# Minibinder mutations against a dynein light chain

The target was dynein light chain from Euplotes crassus.

Target sequence: MTKYSINIIDMDSDLQDKCKAIIIDAFDKHLDEKNIADDIRKKIQKEHEPSWNCIVGKHFGAHVVHQTNCYLFCSYGELSILLWKSG

Starting binder: MKYYISEDGPAHVEVEKDGRHHLLAFANPKEMSREELRELVRSVAEQNGINLTEEEIDEIVDALQ

Folding the sequences together gives this model.
Amino acid sequence: MTKYSINIIDMDSDLQDKCKAIIIDAFDKHLDEKNIADDIRKKIQKEHEPSWNCIVGKHFGAHVVHQTNCYLFCSYGELSILLWKSG
Amino acid sequence: MKYYISEDGPAHVEVEKDGRHHLLAFANPKEMSREELRELVRSVAEQNGINLTEEEIDEIVDALQ
């Protein structure tokens, strides 16, 4: 049973697949939400132009200004992940 | 004010204020107390220079709850 599920997405399928792999790997390696978010952000920026933002947590809010095709709001277990590229 | 709410997990609120559009995203707002959510909404708006009245904050909280 996969813990990963997409809630809202504006992202092409190739980038989505990369982000999914990055997110799952970060949750395998870290328990702390801040370290998970930093890992995700750093890895996506290595493959794509900065500036990416990532928040991981059970409850949070964010003001989002994003570039087209650079937005993902997903869940991993009980945690939510918001990942977007600044527009 | 416009908003989009899903039953599970994230919620979006689109705010049009002073000729500008803002997208606010909230994780699991229905799991928070009203007071916690109210403070979260206020904090997000303040951090981003969005001038929300207390009534507008309450509208967002009501929509998210």

All structures and binding effects here were computed, and none were observed experimentally.

## A25P

Ala25, in the binder's third strand, made a backbone-to-backbone hydrogen bond with target Ala62 and packed against target Phe73. Binding-wise, the A25P mutant was predicted to be impaired, and it could not be placed reliably on the target. Proline lacks a backbone NH and restricts the chain's geometry, so it probably disrupted the strand pairing. The starting design remained the baseline.

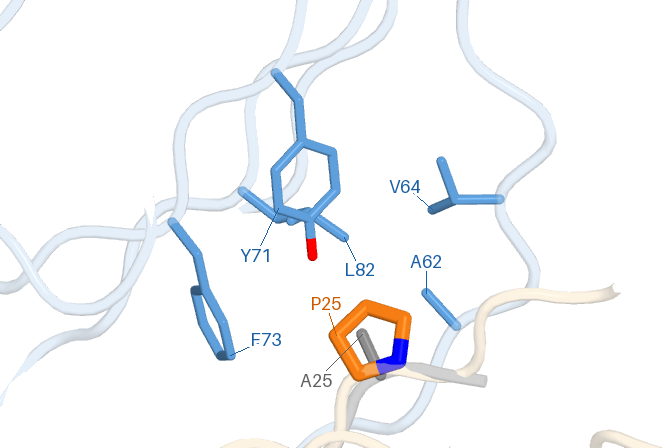
A25P near target Ala62 and Phe73, with the old side chain in gray, the new one in orange and target residues in blue. The close-ups each come from a single predicted structure, whose polar contacts are dashed; the text counts only contacts that most of the models share.

## P10A/L23V

Binder Pro10, in the second strand, rested on target Asn7 and Phe73, while binder Leu23, in the third, packed and paired backbones with target Val64. So here's the deal with P10A/L23V: it was predicted to bind worse, with no dependable bound structure. Both mutations trimmed nonpolar surface, which may have loosened the fit, but their effects could not be separated. Neither was kept.

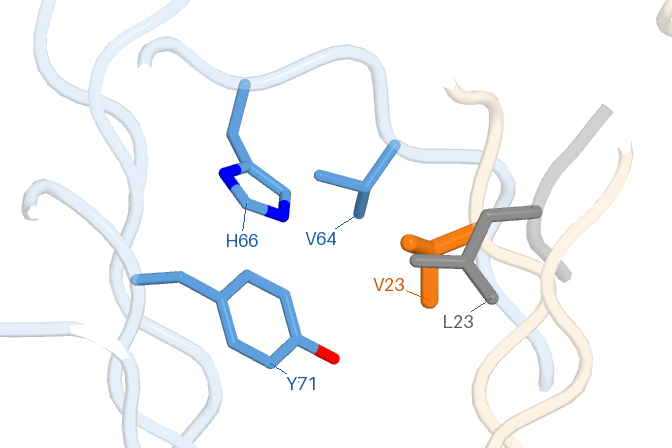
L23V beside target Val64, His66 and Tyr71.

## P10F

This mutant put an aromatic ring at binder Pro10, the contact with target Asn7 and Phe73. It was predicted to bind about as well as the baseline. Phe10 kept both partners and reached target Ser80, and binder Ala27 picked up target Phe73. There was apparently room for the ring but little to gain from it, so proline stayed.

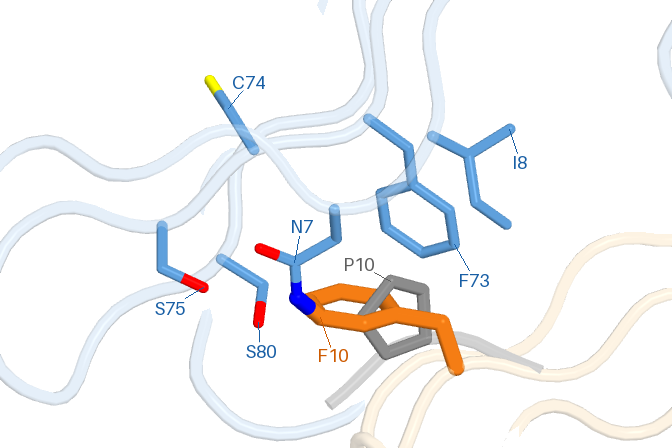
P10F with target Asn7, Phe73 and Ser80.

## F26L

Binder Phe26, in the third strand, lay against target Gly61. The model estimated that F26L diminished binding, and it gave no trustworthy placement. Glycine has no side chain, so a flat ring can lie close to its backbone, and branched leucine probably covered that surface less well. Phe26 was retained.

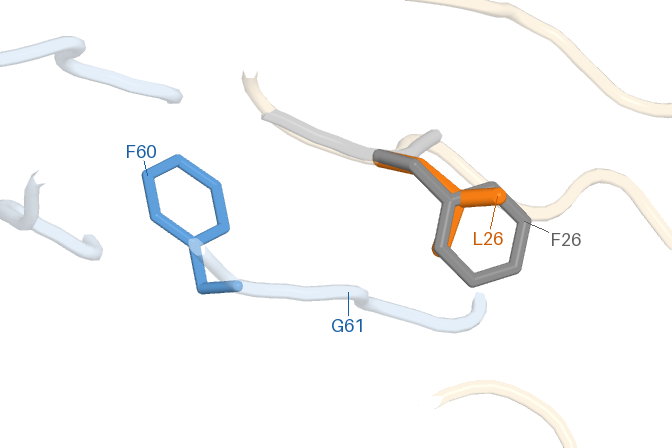
F26L next to target Phe60 and Gly61.

## H12T

Binder His12, in the second strand, touched target Ile8 and Tyr71 and hydrogen-bonded to the latter. Binding-wise, H12T was predicted to be an improvement. Thr12 gave up Tyr71, kept Ile8 and hydrogen-bonded to target Asn7. Binder Ser6 and the backbones of binder Tyr4 and Pro10 also bonded to Asn7, although binder Leu23 stopped packing on target Val64. The smaller, strand-friendly threonine likely let this polar network close up. H12T became the baseline.

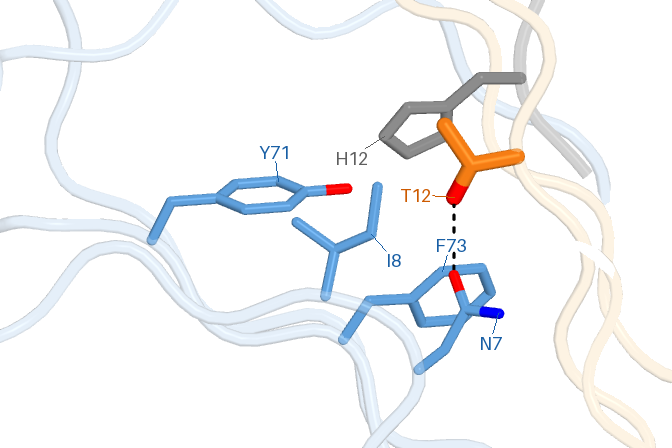
H12T among target Asn7, Ile8, Tyr71 and Phe73.

## H22Y

Binder His22, in the third strand, both packed against and hydrogen-bonded to target His63. Here's the deal with H22Y: it was expected to bind better. Tyr22 kept only the packing. The backbone hydrogen bond of binder Leu23 moved from target Val64 to His63, binder Asn48 lost its bond to His63, and binder Pro10 lost a contact with target Cys74. A larger aromatic face seemed to be worth more here than the hydrogen bonds. H22Y was carried forward.

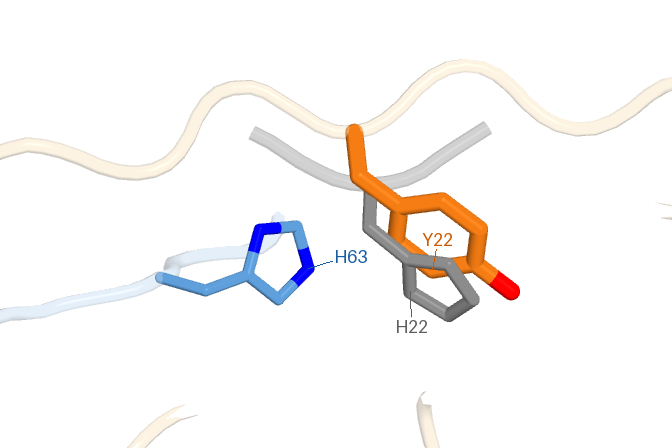
H22Y against target His63.

## N48A

Asn48, on the binder's first helix, now only packed against target His63. The N48A mutant was predicted to bind better. Ala48 held that contact, while binder Leu23 lost its backbone bond to His63. Alanine suits a helix, and it probably avoided the cost of burying an amide that no longer bonded to the target. It joined the baseline.

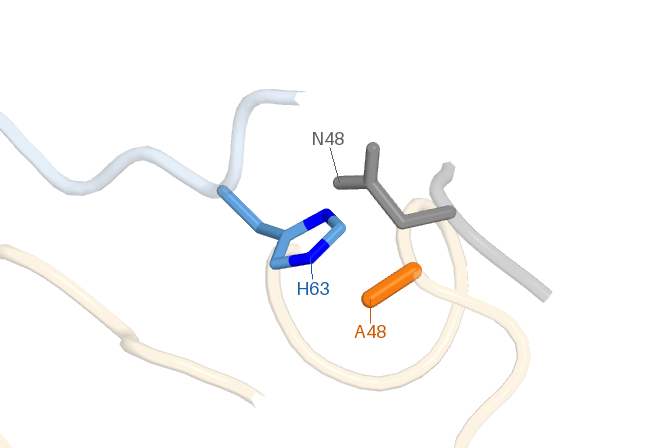
N48A beside target His63.

## T12Y

Binder Thr12 hydrogen-bonded to target Asn7 and touched target Ile8. The model estimated that T12Y sharply diminished binding. Tyr12 packed on target Phe73 instead, and the bonds to Asn7 from binder Tyr4, Ser6 and Pro10 all disappeared. The original histidine had lacked this network too, suggesting that a ring here kept it from forming. Thr12 stayed.

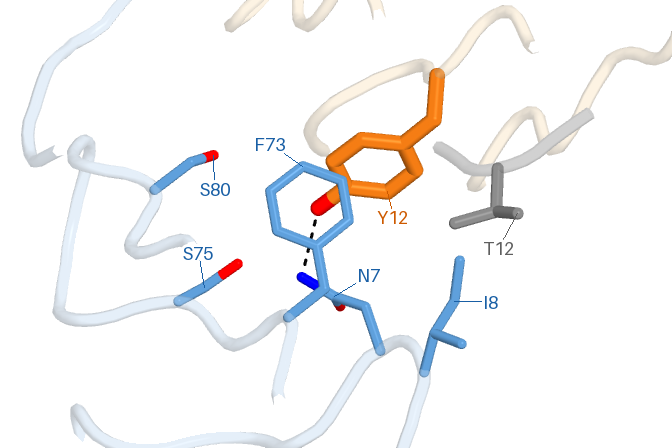
T12Y with target Asn7, Ile8 and Phe73.

## L40M

Leu40, on the binder's first helix, packed against target Gly61. Binding-wise, the L40M mutant was essentially unchanged in the prediction. Met40 touched target Phe60 as well as Gly61, but either hydrophobic side chain seemed to cover the patch adequately. The baseline kept leucine.

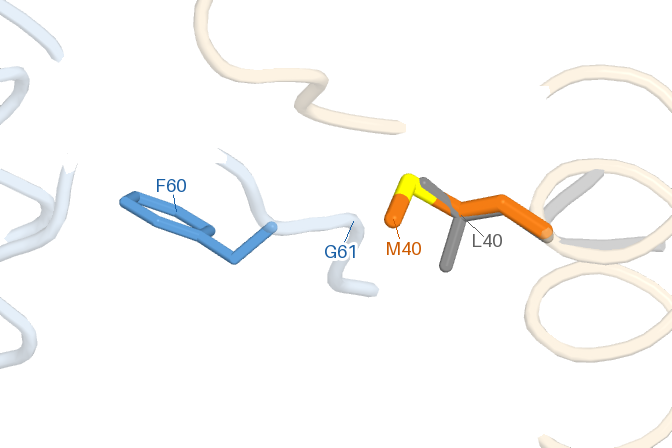
L40M near target Phe60 and Gly61.

## A48T

Binder Ala48 presented a single methyl group to target His63. The deal with A48T was that it bound worse in the model. Thr48 still touched His63, but binder Leu23 lost its packing on target Tyr71. Like asparagine, threonine is larger, more polar and less comfortable in a helix than alanine, which may explain the preference. Ala48 remained.

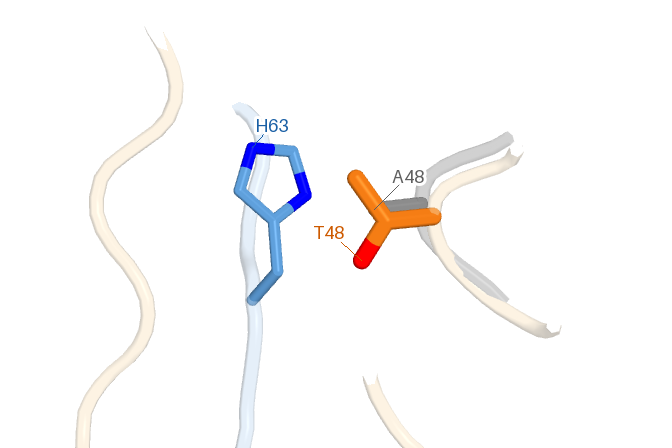
A48T beside target His63.

## D8L

Asp8, in a binder loop, only grazed target Ser5, Ser75 and Gly77. The D8L mutant was predicted to bind about as well as the baseline. Leu8 found no consistent partner, and binder Leu23 lost contact with target Tyr71. These small target residues probably offered a greasy side chain little to hold, and the mutation was dropped.

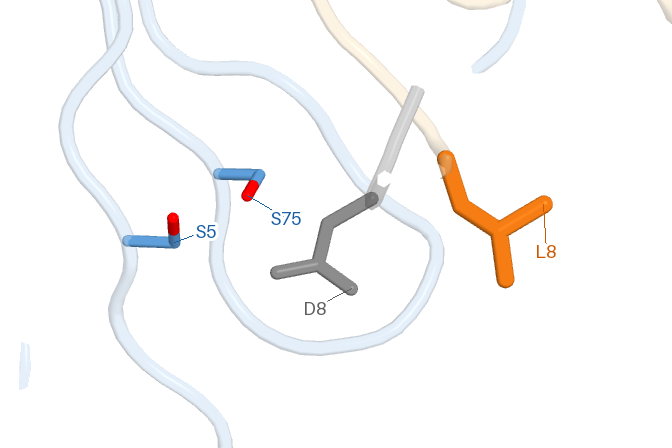
D8L near target Ser5 and Ser75.

## E31A

Glu31, in the loop after the binder's third strand, packed against target His59 and hydrogen-bonded to it. The model estimated that E31A greatly diminished binding. Ala31 hardly reached the histidine. Glutamate likely supplied both the necessary length and a hydrogen-bond acceptor, with possible charge attraction if His59 was protonated. Glu31 was kept.

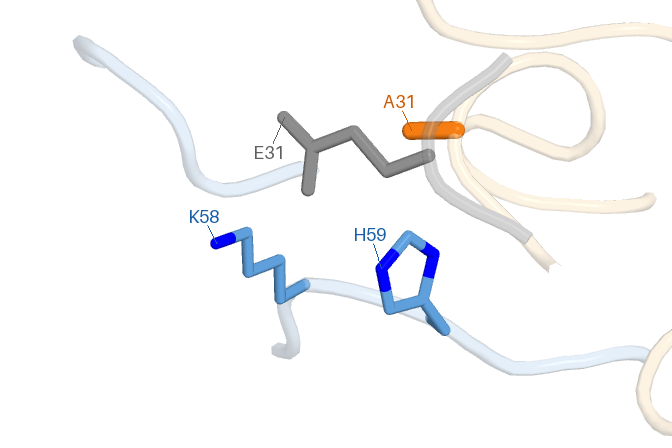
E31A with target Lys58 and His59.

## E7P/D8E

In the binder's first loop, Glu7 had no regular contact with the target, and Asp8 just brushed target Ser5, Ser75 and Gly77. Binding-wise, the E7P/D8E mutant was predicted to be improved. Pro7 stayed clear of the target, Glu8 packed on Ser5, and binder Leu23 came off target Tyr71. Proline may have stiffened the loop while glutamate extended its reach, but neither was tested alone. Both entered the baseline.

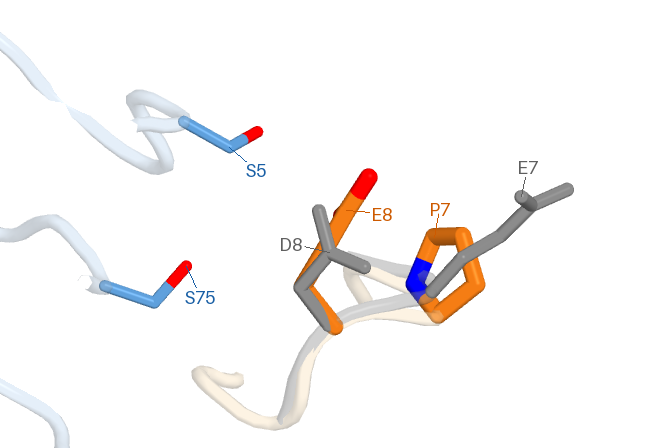
E7P/D8E near target Ser5 and Ser75.

## A27R

Binder Ala27, in the third strand, touched target His59 and Phe60 and paired backbones with Phe60. Here's the deal with A27R: it was predicted to bind far worse. The binder took a different pose, with Arg27 pairing backbones with target Lys58 and hydrogen-bonding to target His59, Ser75, Glu78, Leu79 and Ser80. Arginine was probably too big for the original site, and its new bonds did not make up for the displacement. Ala27 stayed.

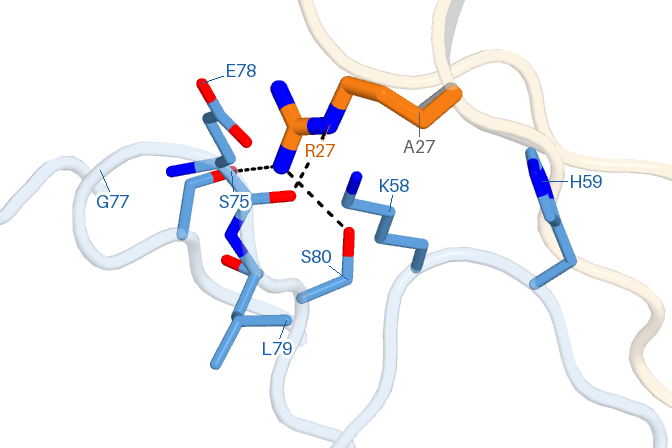
A27R with target Lys58, His59, Ser75, Glu78 and Ser80, with the old binder laid onto the new pose.

## V41I

Val41, on the binder's first helix, made no consistent contact with the target. The V41I mutant bound much worse in the prediction, although Ile41 did not engage the target either. Binder Leu23 regained target Val64 and binder Asn28 bonded to target Ser80, but binder Tyr4 and Ser6 let go of target Asn7, and binder Glu8 left target Ser5. The extra carbon may have shifted the binder's internal packing, though local contacts could not explain the result. Valine was retained.

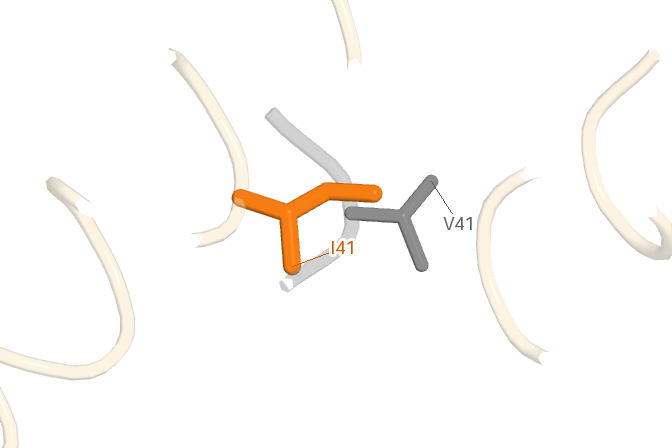
V41I, with no target residue close enough to draw.

## E16D/Y22F

Binder Glu16, in the second strand, had no lasting target contact, while binder Tyr22 packed on target His63. The model estimated that E16D/Y22F boosted binding. Asp16 remained off the interface and Phe22 kept the His63 contact, so the tyrosine hydroxyl looked dispensable. The contacts did not explain the gain, and neither mutation could be credited alone. The pair became the baseline.

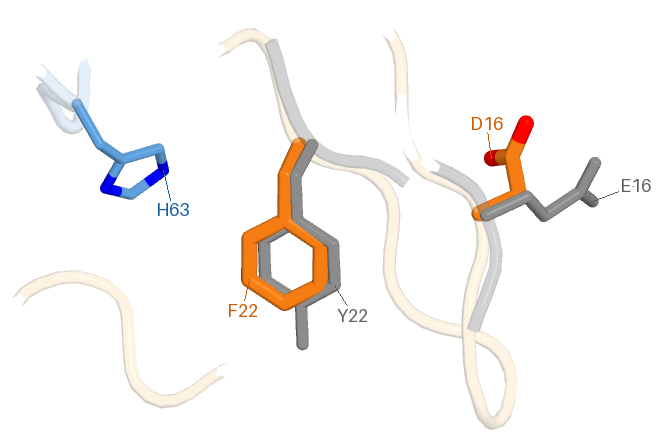
E16D/Y22F with target His63.

## Y4M/M32L

Binder Tyr4, in the first strand, packed on target Ile8 and bonded to target Asn7 through its backbone, while binder Met32, in a loop, skimmed target His59. Binding-wise, Y4M/M32L was predicted to be severely impaired. Leu32 packed on His59, but Met4 lost steady contact with the target, and binder Glu8 lost a hydrogen bond to target Ser5. Removing the tyrosine ring was a plausible cause, though M32L could have contributed. Neither was kept.

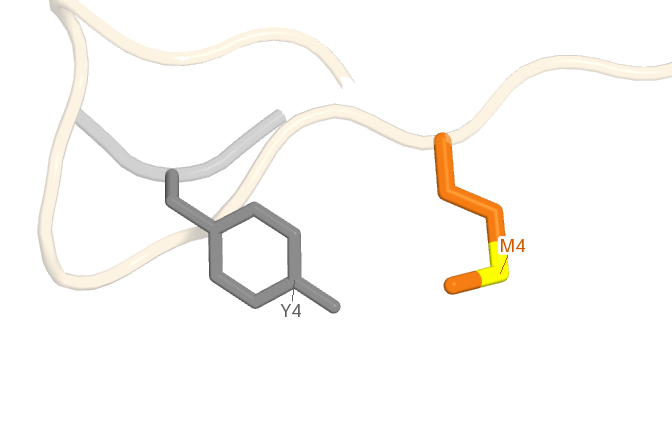
Y4M, with the old binder laid onto the new pose and no target residue close enough to draw.

## The final design

The best design carried E7P/D8E/H12T/E16D/H22F/N48A relative to the start. It was predicted to bind far better than the starting binder, with a confidently modelled interface.

Final binder: MKYYISPEGPATVEVDKDGRHFLLAFANPKEMSREELRELVRSVAEQAGINLTEEEIDEIVDALQ

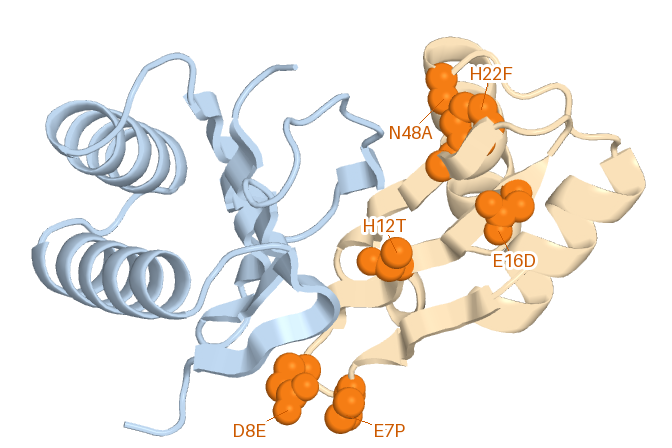
The final complex, with the target in pale blue, the binder in pale orange and side chains that differ from the start as orange spheres.

## What this target wants

The predictions favored a binder strand paired along target Phe60 to Ala62, with alanines at binder positions 25 and 27 and the flat ring of Phe26 over target Gly61. Binder Leu40 and Val44 covered the same stretch from the helix, and methionine was tolerated at 40. Target His59 favored the long, acidic side chain of binder Glu31. Target His63 favored mostly nonpolar company: a six-membered aromatic ring at binder position 22 and a small alanine at 48, alongside Leu24.

Around target Asn7, the predictions favored a hydrogen-bond network from binder Thr12, Ser6 and the backbones of Tyr4 and Pro10, with Tyr4 and Thr12 also packing on target Ile8. Binder Glu8 reached target Ser5, though its predicted benefit came only together with Pro7.

In the binder, the predictions argued against proline at 25, leucine at 26, arginine at 27, alanine at 31, rings at 12 and polar side chains at 48, as well as the P10A/L23V and Y4M/M32L pairs. They also called for care away from the interface, where even V41I carried a large predicted cost.